An arginine on one of the target's helices is the landmark of this site, and the starting antibody Fv meets it with two heavy-chain glutamates and a phenylalanine. The target is a Bacillota protein annotated as a Photosystem I iron-sulfur center, possibly just one domain of it.

Target: MMAYEQKNNQPYTVRVYEQGCKECGYCIKVCPRNVFVQANYFNDKGYRPVQVKFPEKCIGCRRCFFACPDFSIDVKQGGKDSL

Starting design: VH: QVQLVQSGAEVKKPGASVKVSCKASGYTSTFYFIHWVRQAPGQGLEWMGETFAGTGEATYNEKFKGKATMTRDTSTSTAYMELSSLRSEDTAVYYCTIEILGNPEESYWGQGTLVTVSS VL: DIVMTQTPLSLSVTPGQPASISCRSSQSLENSDDGYNLEWYLQKPGQSPKLLIYKGSNRASGVPDRFSGSGSGTDFTLKISRVEAEDVGVYYCFQTYNLPYTFGQGTKLEIK

Backbone model:
Amino acid sequence: MMAYEQKNNQPYTVRVYEQGCKECGYCIKVCPRNVFVQANYFNDKGYRPVQVKFPEKCIGCRRCFFACPDFSIDVKQGGKDSL
Amino acid sequence: QVQLVQSGAEVKKPGASVKVSCKASGYTSTFYFIHWVRQAPGQGLEWMGETFAGTGEATYNEKFKGKATMTRDTSTSTAYMELSSLRSEDTAVYYCTIEILGNPEESYWGQGTLVTVSS
Amino acid sequence: DIVMTQTPLSLSVTPGQPASISCRSSQSLENSDDGYNLEWYLQKPGQSPKLLIYKGSNRASGVPDRFSGSGSGTDFTLKISRVEAEDVGVYYCFQTYNLPYTFGQGTKLEIK
Repeated sequence: MMAYEQKNNQPYTVRVYEQGCKECGYCIKVCPRNVFVQANYFNDKGYRPVQVKFPEKCIGCRRCFFACPDFSIDVKQGGKDSL
Repeated sequence: QVQLVQSGAEVKKPGASVKVSCKASGYTSTFYFIHWVRQAPGQGLEWMGETFAGTGEATYNEKFKGKATMTRDTSTSTAYMELSSLRSEDTAVYYCTIEILGNPEESYWGQGTLVTVSS
Repeated sequence: DIVMTQTPLSLSVTPGQPASISCRSSQSLENSDDGYNLEWYLQKPGQSPKLLIYKGSNRASGVPDRFSGSGSGTDFTLKISRVEAEDVGVYYCFQTYNLPYTFGQGTKLEIK
């Protein structure tokens, strides 16, 4: 199962690897646009992972990627793969 | 208690570079952002970019891409900003400030570093 | 870029009187129910900026309750209910809604 949600035609793609998430909440705290919410279900390790709820609000700042201690979030600009 | 101490004032000629440091003390985590803000003489504040202390990754205001390079050294809790190809328009006070995750009510700023570029 | 426009750019106030500073953004800063990506700073003469208000209306640590922030959408206001001599300086609004983050041009407050 894919661990992320993304809408086509967005300028940025936001992905969450839900099985790596340990529900620290940092991505929610650092996101200036409230893109993430905590899920109402548990992953295989017993944590409530974060979900991408408002991918259209993402501004590409990558704060969530920088702050994730479990390396479970990625943000990419449409049409570009490199940093 | 958190304190930010910046390096001293610099006088440079056009075309040179300068590296401003910002040492944080009183906070042992790496879960914070370092922001750089400039203030030209008699002017307002301008956000230049930020670095995440945990990874060293930086996000730049596009205006300063190619001009500024923001880095950090976790072993010394010190952030750096290097300005290249200095011009007289780069004369300003440069501030560092940190944003501690989970503490939006707190504000910690360095004392500012005056960089003067003159021929 | 989001342009932050402050009015007035300069303000002279008799001690004890109220003061009001307006900040208008070129785009809505609406961010659902978690407040606004809008901060207010004071830079006293010869000092570094200090945070007064975060998320549009919350006072930062140690800020006296005579300071208040309000507003929504594109229009934000900083109010000082009774100006004191220590309030002299330049006030800036600052948005963190879109990159690049931007300050207003500043409002200088003086005592007359």

Numbering runs sequentially along each chain. Nothing here is measured: the structures are models, and every effect on binding is a computed judgment of the modelled interface.

## Candidate 1: position 102

Heavy-chain Gly102Ala changes a CDR-H3 residue that only grazes target Lys29. The predicted effect is positive, so the change is carried forward. Ala102 makes no steady contact itself, but heavy-chain Phe31 now reaches target Val30, and heavy-chain Leu101 reaches target Lys29. Alanine may help by restricting the loop's flexibility.

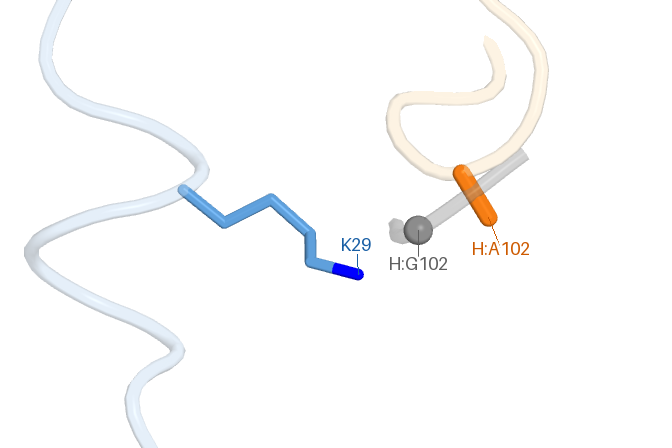
Heavy-chain Gly102Ala near target Lys29, with the old side chain gray, the new one orange and the target blue. These views use one predicted model apiece and draw its polar contacts as dashes; the text counts only contacts that most of the models share.

## Candidate 2: position 31

Heavy-chain Phe31Val replaces a CDR-H1 ring resting on target Tyr26, Val30 and Ala67. This candidate is expected to be a much weaker binder and is dropped. The model finds no convincing placement for it, so its contacts are unknown. Valine is probably too short to span that hydrophobic patch.

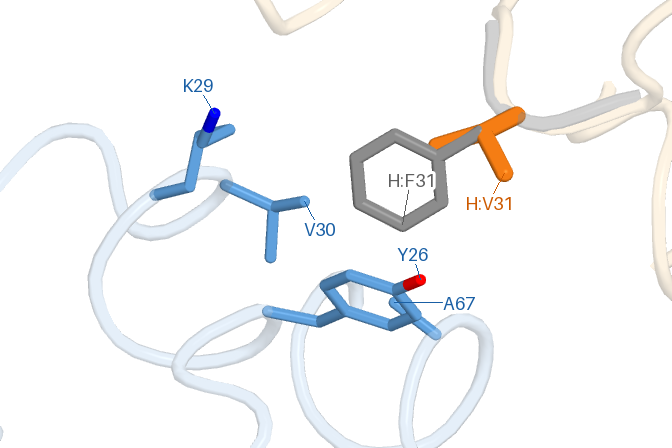
Heavy-chain Phe31Val laid onto the earlier design's pose, with target Tyr26, Lys29, Val30 and Ala67.

## Candidate 3: positions 55 and 101

Heavy-chain Thr55Tyr and Leu101Ile come together. Thr55, in CDR-H2, brushes target Phe66, while Leu101 lies against target Lys29 and Val30. The pair is computed to be strongly favorable, and both changes stay.

Tyr55 packs against target Phe65, Phe66 and Phe71 and hydrogen-bonds to the Phe65 backbone. Ile101 keeps the leucine's partners and adds target Tyr26 and Ala67. Both seem to cover more hydrophobic surface, though this candidate cannot divide the credit.

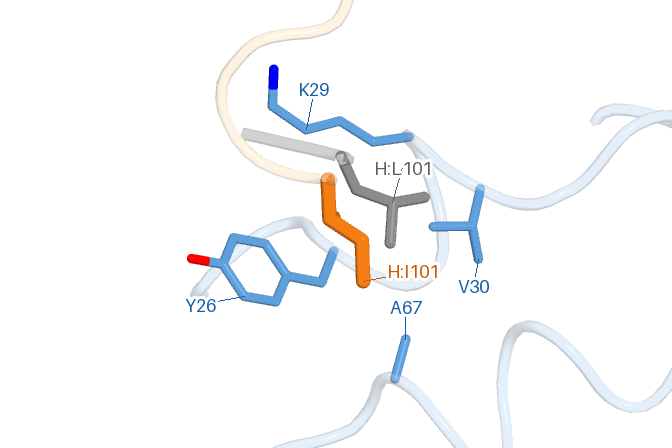
Heavy-chain Leu101Ile with target Tyr26, Lys29, Val30 and Ala67, the old binder laid onto the new pose.

## Candidate 4: position 31

Heavy-chain Phe31Trp enlarges the ring, which now sits on target Tyr26, Ala67 and Pro69. The predicted effect is neutral, and phenylalanine stays. Tryptophan keeps those partners and adds a hydrogen bond to the target's Ala67 backbone. Either ring apparently covers the patch adequately.

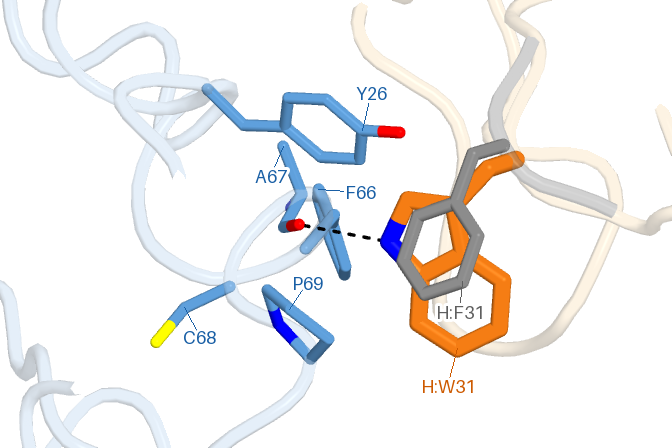
Heavy-chain Phe31Trp with target Tyr26, Phe66, Ala67, Cys68 and Pro69.

## Candidate 5: positions 52 and 32

Heavy-chain Phe52Trp alters a ring lying on target Phe66 and Ala67, and light-chain Ser32Asn alters a residue at the fringe of target Asn34. A weaker binder is expected, so neither is kept.

Trp52 hydrogen-bonds to the target's Phe66 backbone, and Asn32 to target Lys57. However, heavy-chain Tyr55 loses its backbone hydrogen bond and heavy-chain Ile101 loses target Ala67. The larger ring may be displacing its neighbors.

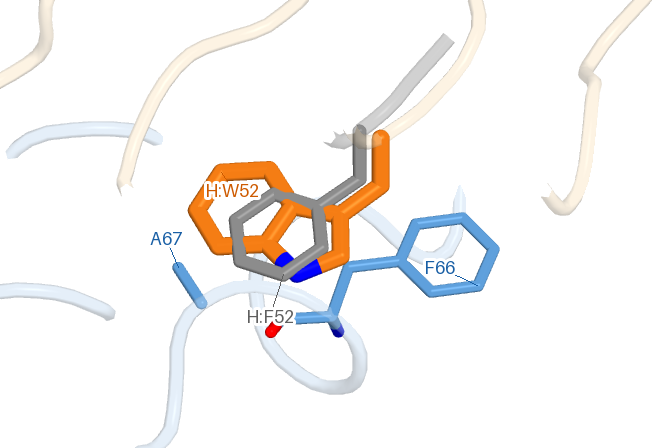
Heavy-chain Phe52Trp with target Phe66 and Ala67.

## Candidate 6: positions 56 and 31

Here heavy-chain Gly56Ala joins light-chain Asn31Leu. The glycine skims target Phe66, and the asparagine rests against target Asn34. The combination is computed to be unfavorable and is set aside.

Ala56 has no steady contact, Leu31 hardly reaches Asn34, and heavy-chain Tyr55 loses both its hydrogen bond and target Phe71. Perhaps CDR-H2 needs glycine to position the tyrosine, or leucine suits its polar neighbor poorly.

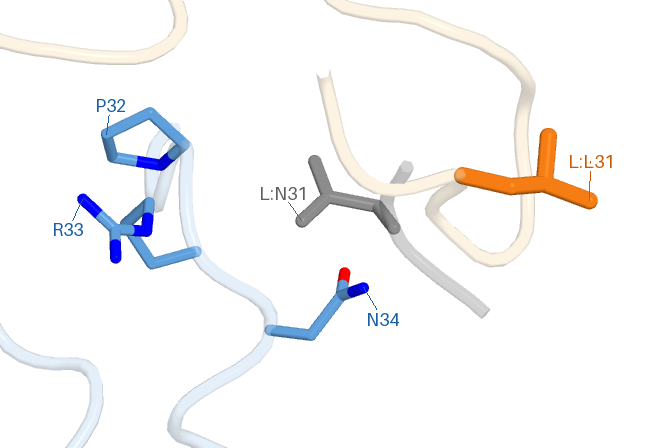
Light-chain Asn31Leu with target Pro32, Arg33 and Asn34.

## Candidate 7: positions 55 and 31

Heavy-chain Tyr55Ser removes the ring against target Phe65, Phe66 and Phe71, while light-chain Asn31Asp puts a charge on the residue touching target Asn34. The predicted effect is strongly negative, and both are discarded. Ser55 only grazes Phe66, and Asp31 holds no steady contact. Lost aromatic packing is a likely cause, though the aspartate may contribute.

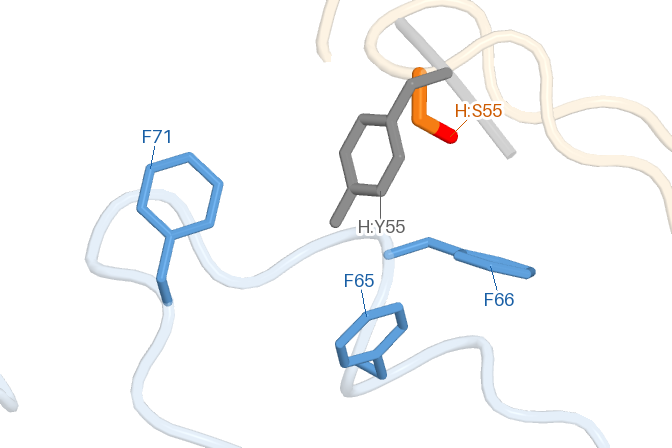
Heavy-chain Tyr55Ser with target Phe65, Phe66 and Phe71.

## Candidate 8: positions 33 and 34

Light-chain Asp33Thr and Asp34His replace two CDR-L1 acids that have only glancing contact with target Asn34. This candidate is expected to be a weaker binder and goes no further.

The Thr33 backbone hydrogen-bonds to target Asn34 and His34 meets target Ile28, but heavy-chain Phe33 and Phe52 lose target Val30 and Ala67, respectively. That shift may be the cost, as may removing negative charge near a site rich in lysine and arginine.

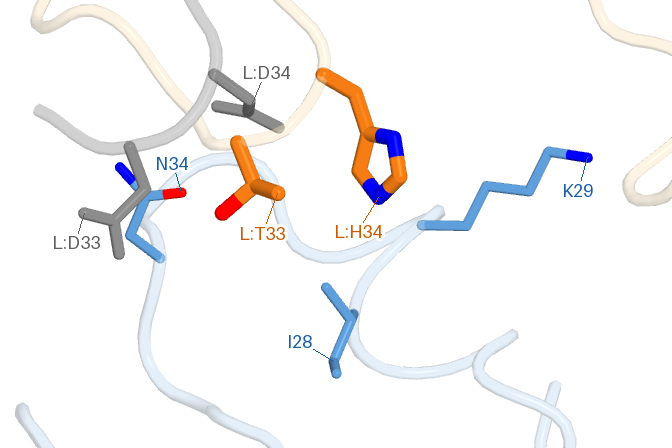
Light-chain Asp33Thr and Asp34His with target Ile28, Lys29 and Asn34.

## Candidate 9: positions 99 and 101

Light-chain Leu99Met and Tyr101Arg both fall in CDR-L3. The leucine packs against target Ile59 and Cys61, and the tyrosine lightly touches target Pro32 and Arg63. The result is computed to be favorable, making this the best design so far.

Met99 keeps the leucine's partners, while Arg101 sits near the like charge of target Arg63, which is hard to read as helpful. New hydrogen bonds link light-chain Asn37 to the target's Pro32 backbone and light-chain Asn98 to target Arg33. Flexible methionine may let the loop settle better.

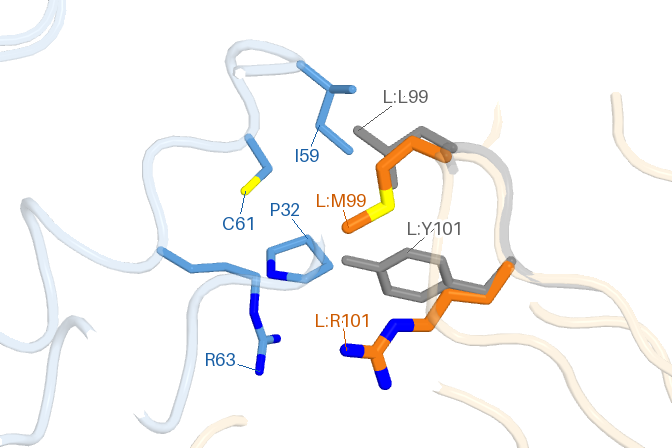
Light-chain Leu99Met and Tyr101Arg with target Pro32, Ile59, Cys61 and Arg63.

## Candidate 10: positions 52 and 57

Heavy-chain Phe52Ser takes the ring off target Phe66 and Ala67, and heavy-chain Glu57Arg reverses a charge at the edge of target Arg62 and Phe66. The predicted effect is sharply negative, so neither stays. Both new residues touch Phe66, but Ser52 misses Ala67. Reduced hydrophobic cover and a positive charge near Arg62 are both plausible costs.

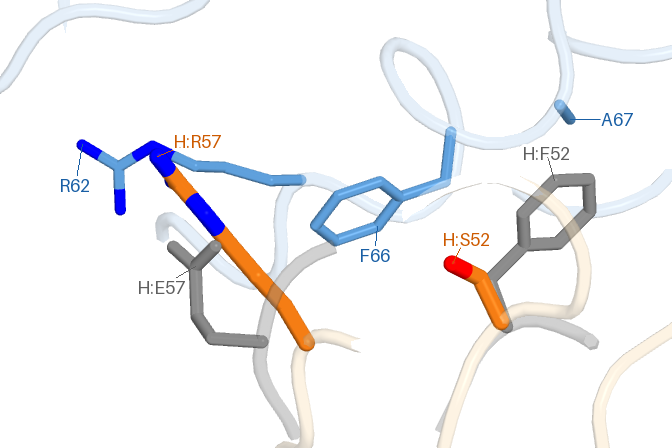
Heavy-chain Phe52Ser and Glu57Arg with target Arg62, Phe66 and Ala67.

## Candidate 11: positions 31 and 98

Heavy-chain Phe31Ile is paired with light-chain Asn98Leu. The phenylalanine covers target Tyr26, Ala67 and Pro69, and the asparagine hydrogen-bonds to target Arg33. A much weaker binder is expected, and the pair is dropped.

Ile31 reaches only Tyr26, which fits the idea that this position needs a ring. Leu98 packs against target Arg33 and Ile59 but cannot replace the hydrogen bond, so either change could hurt.

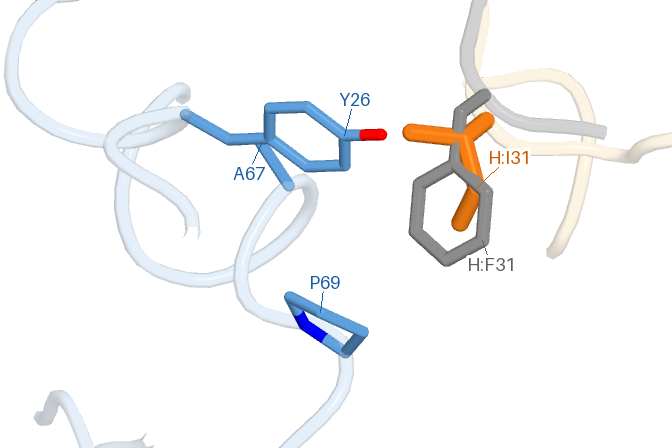
Heavy-chain Phe31Ile with target Tyr26, Ala67 and Pro69.

## Candidate 12: position 55

Heavy-chain Tyr55Thr restores the original residue where the ring currently contacts target Phe66 and Phe71. This is computed to be unfavorable, and tyrosine stays. Threonine just brushes Phe66. Because the change comes alone, it supports a real contribution from Tyr55, probably through aromatic packing.

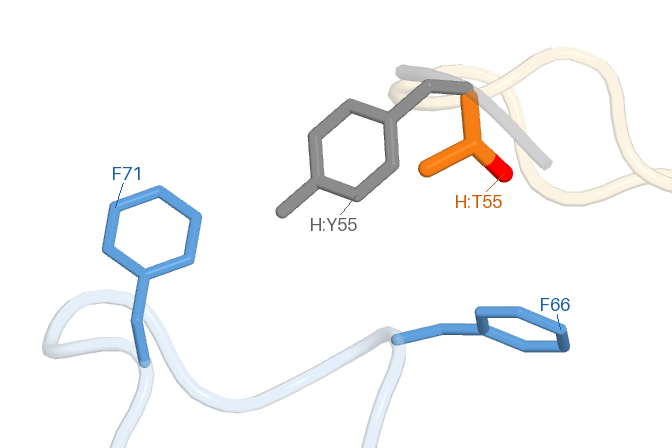
Heavy-chain Tyr55Thr with target Phe66 and Phe71.

## Candidate 13: positions 101 and 99

Heavy-chain Ile101Leu reverts the residue against target Tyr26, Lys29, Val30 and Ala67, while light-chain Met99Asp changes the one against target Ile59 and Cys61. Together they are computed to be highly unfavorable and are not kept.

Leu101 retains most of the packing, and its backbone hydrogen-bonds to Lys29. Asp99 loses Cys61 and places a charge against nonpolar Ile59, making it the likelier culprit, though that is not isolated.

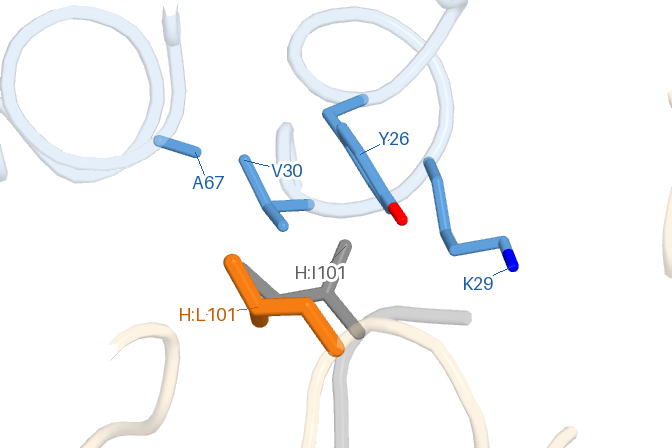
Heavy-chain Ile101Leu with target Tyr26, Lys29, Val30 and Ala67.

## Candidate 14: positions 52 and 98

Heavy-chain Phe52Tyr adds a hydroxyl to the ring on target Phe66 and Ala67, and light-chain Asn98Ile replaces a hydrogen-bond partner of target Arg33. The candidate is expected to be a far weaker binder and is set aside.

Tyr52 hydrogen-bonds to the Phe66 backbone but loses Ala67, and Ile98 makes only faint contact with target Arg33 and Ile59. As in candidate 11, losing the polar partner for Arg33 may be costly.

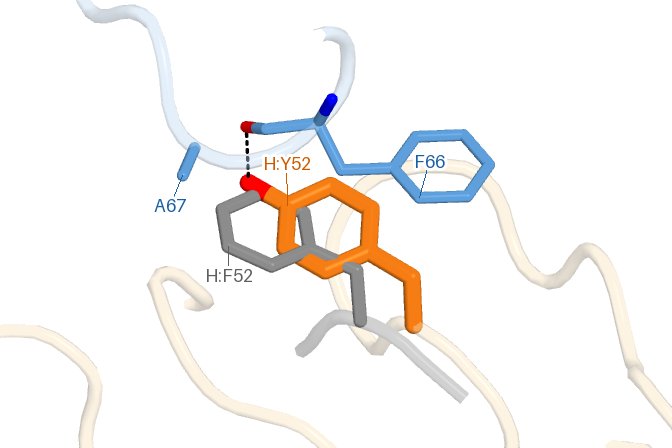
Heavy-chain Phe52Tyr with target Phe66 and Ala67.

## Candidate 15: position 101

Light-chain Arg101Ser removes the positive charge beside target Arg63. The predicted effect is essentially nil, so arginine remains. Serine makes no steady contact. Arginine therefore seems dispensable, and candidate 9 may owe its gain to Met99 or to removing the tyrosine.

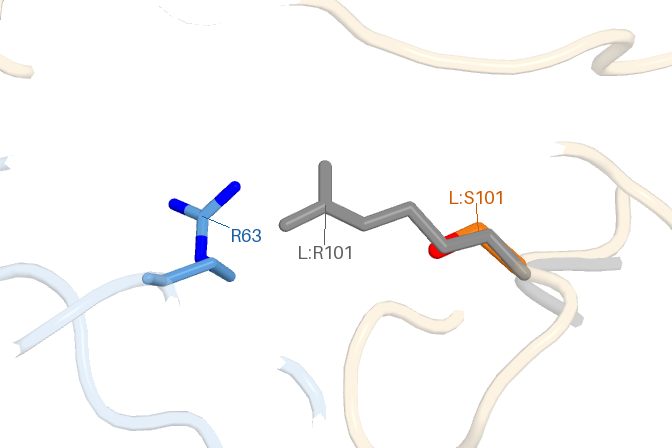
Light-chain Arg101Ser with target Arg63.

## Candidate 16: positions 52 and 55

Heavy-chain Phe52Tyr and Tyr55Ser alter both rings on target Phe66, the first also touching target Ala67 and the second target Phe71. The predicted effect is negative, and neither is kept.

Tyr52 holds both its partners, while Ser55 has no steady contact, so the missing ring is the likelier cost. The drop is milder than in candidates 7 and 14, hinting that their light-chain changes add to the damage.

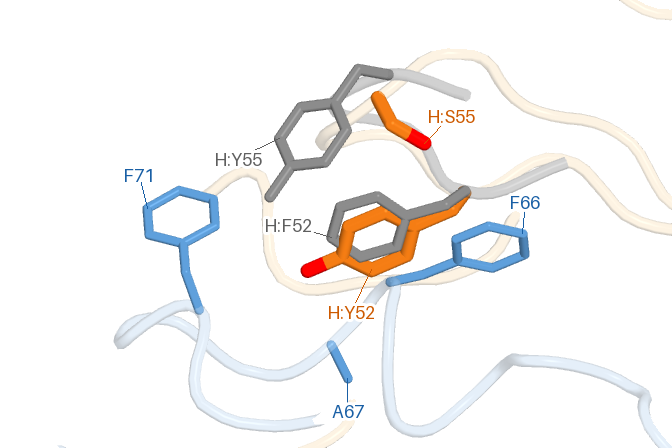
Heavy-chain Phe52Tyr and Tyr55Ser with target Phe66, Ala67 and Phe71.

## Candidate 17: positions 33 and 52

Heavy-chain Phe33Trp enlarges a ring against target Val30 and Arg63, and heavy-chain Phe52Gly deletes the one against target Phe66 and Ala67. The pair is computed to be very unfavorable and is dropped.

Trp33 keeps its partners, but Gly52 has no steady contact, and heavy-chain Phe31 and Tyr55 lose target Pro69 and Phe71, respectively. The gap at position 52 probably loosens the surrounding packing.

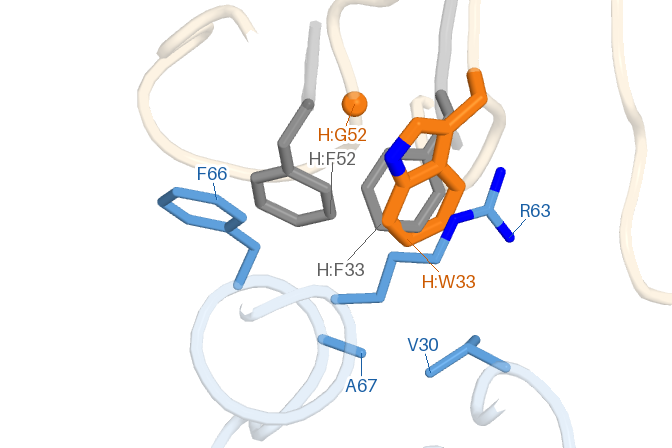
Heavy-chain Phe33Trp and Phe52Gly with target Val30, Arg63, Phe66 and Ala67.

## The resulting design

Candidate 9 is the best overall, carrying heavy-chain Thr55Tyr, Leu101Ile and Gly102Ala with light-chain Leu99Met and Tyr101Arg. Its interface is modelled with confidence, and it is expected to be a much stronger binder than the starting design.

Final design: VH: QVQLVQSGAEVKKPGASVKVSCKASGYTSTFYFIHWVRQAPGQGLEWMGETFAGYGEATYNEKFKGKATMTRDTSTSTAYMELSSLRSEDTAVYYCTIEIIANPEESYWGQGTLVTVSS VL: DIVMTQTPLSLSVTPGQPASISCRSSQSLENSDDGYNLEWYLQKPGQSPKLLIYKGSNRASGVPDRFSGSGSGTDFTLKISRVEAEDVGVYYCFQTYNMPRTFGQGTKLEIK

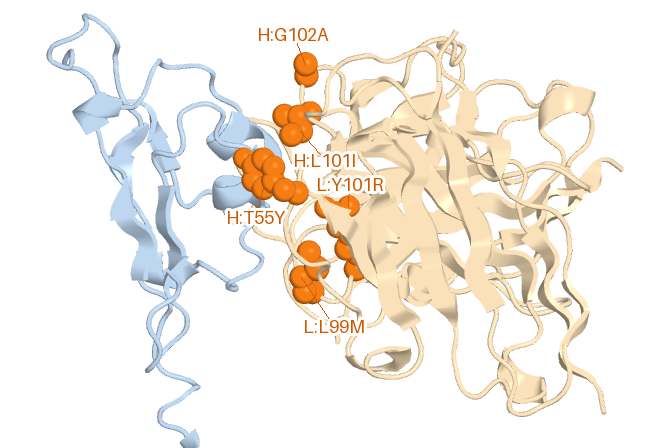
The whole final complex, target pale blue and binder pale orange, with side chains that differ from the start as orange spheres.

The predictions favor broad hydrophobic cover from the heavy chain: phenylalanine or tryptophan at 31 over target Tyr26, Ala67 and Pro69, and tyrosine at 55 against target Phe66 and Phe71. Alanine is preferred to glycine at 102. Phe52 and Ile101 complete this surface, although neither is varied alone. Heavy-chain Glu50 and Glu99 form salt bridges with target Arg63, but their importance is untested.

On the light chain, the predictions lean toward a nonpolar residue at 99 against target Ile59 and Cys61, and a hydrogen-bonding residue at 98 beside Tyr97, both facing target Arg33. Position 101 accepts arginine or serine. They argue against shrinking the heavy-chain rings and, less certainly, against an acid at light-chain 99 or removing the CDR-L1 acids. An added hydrogen bond brings no predicted gain in these candidates when nearby packing is lost.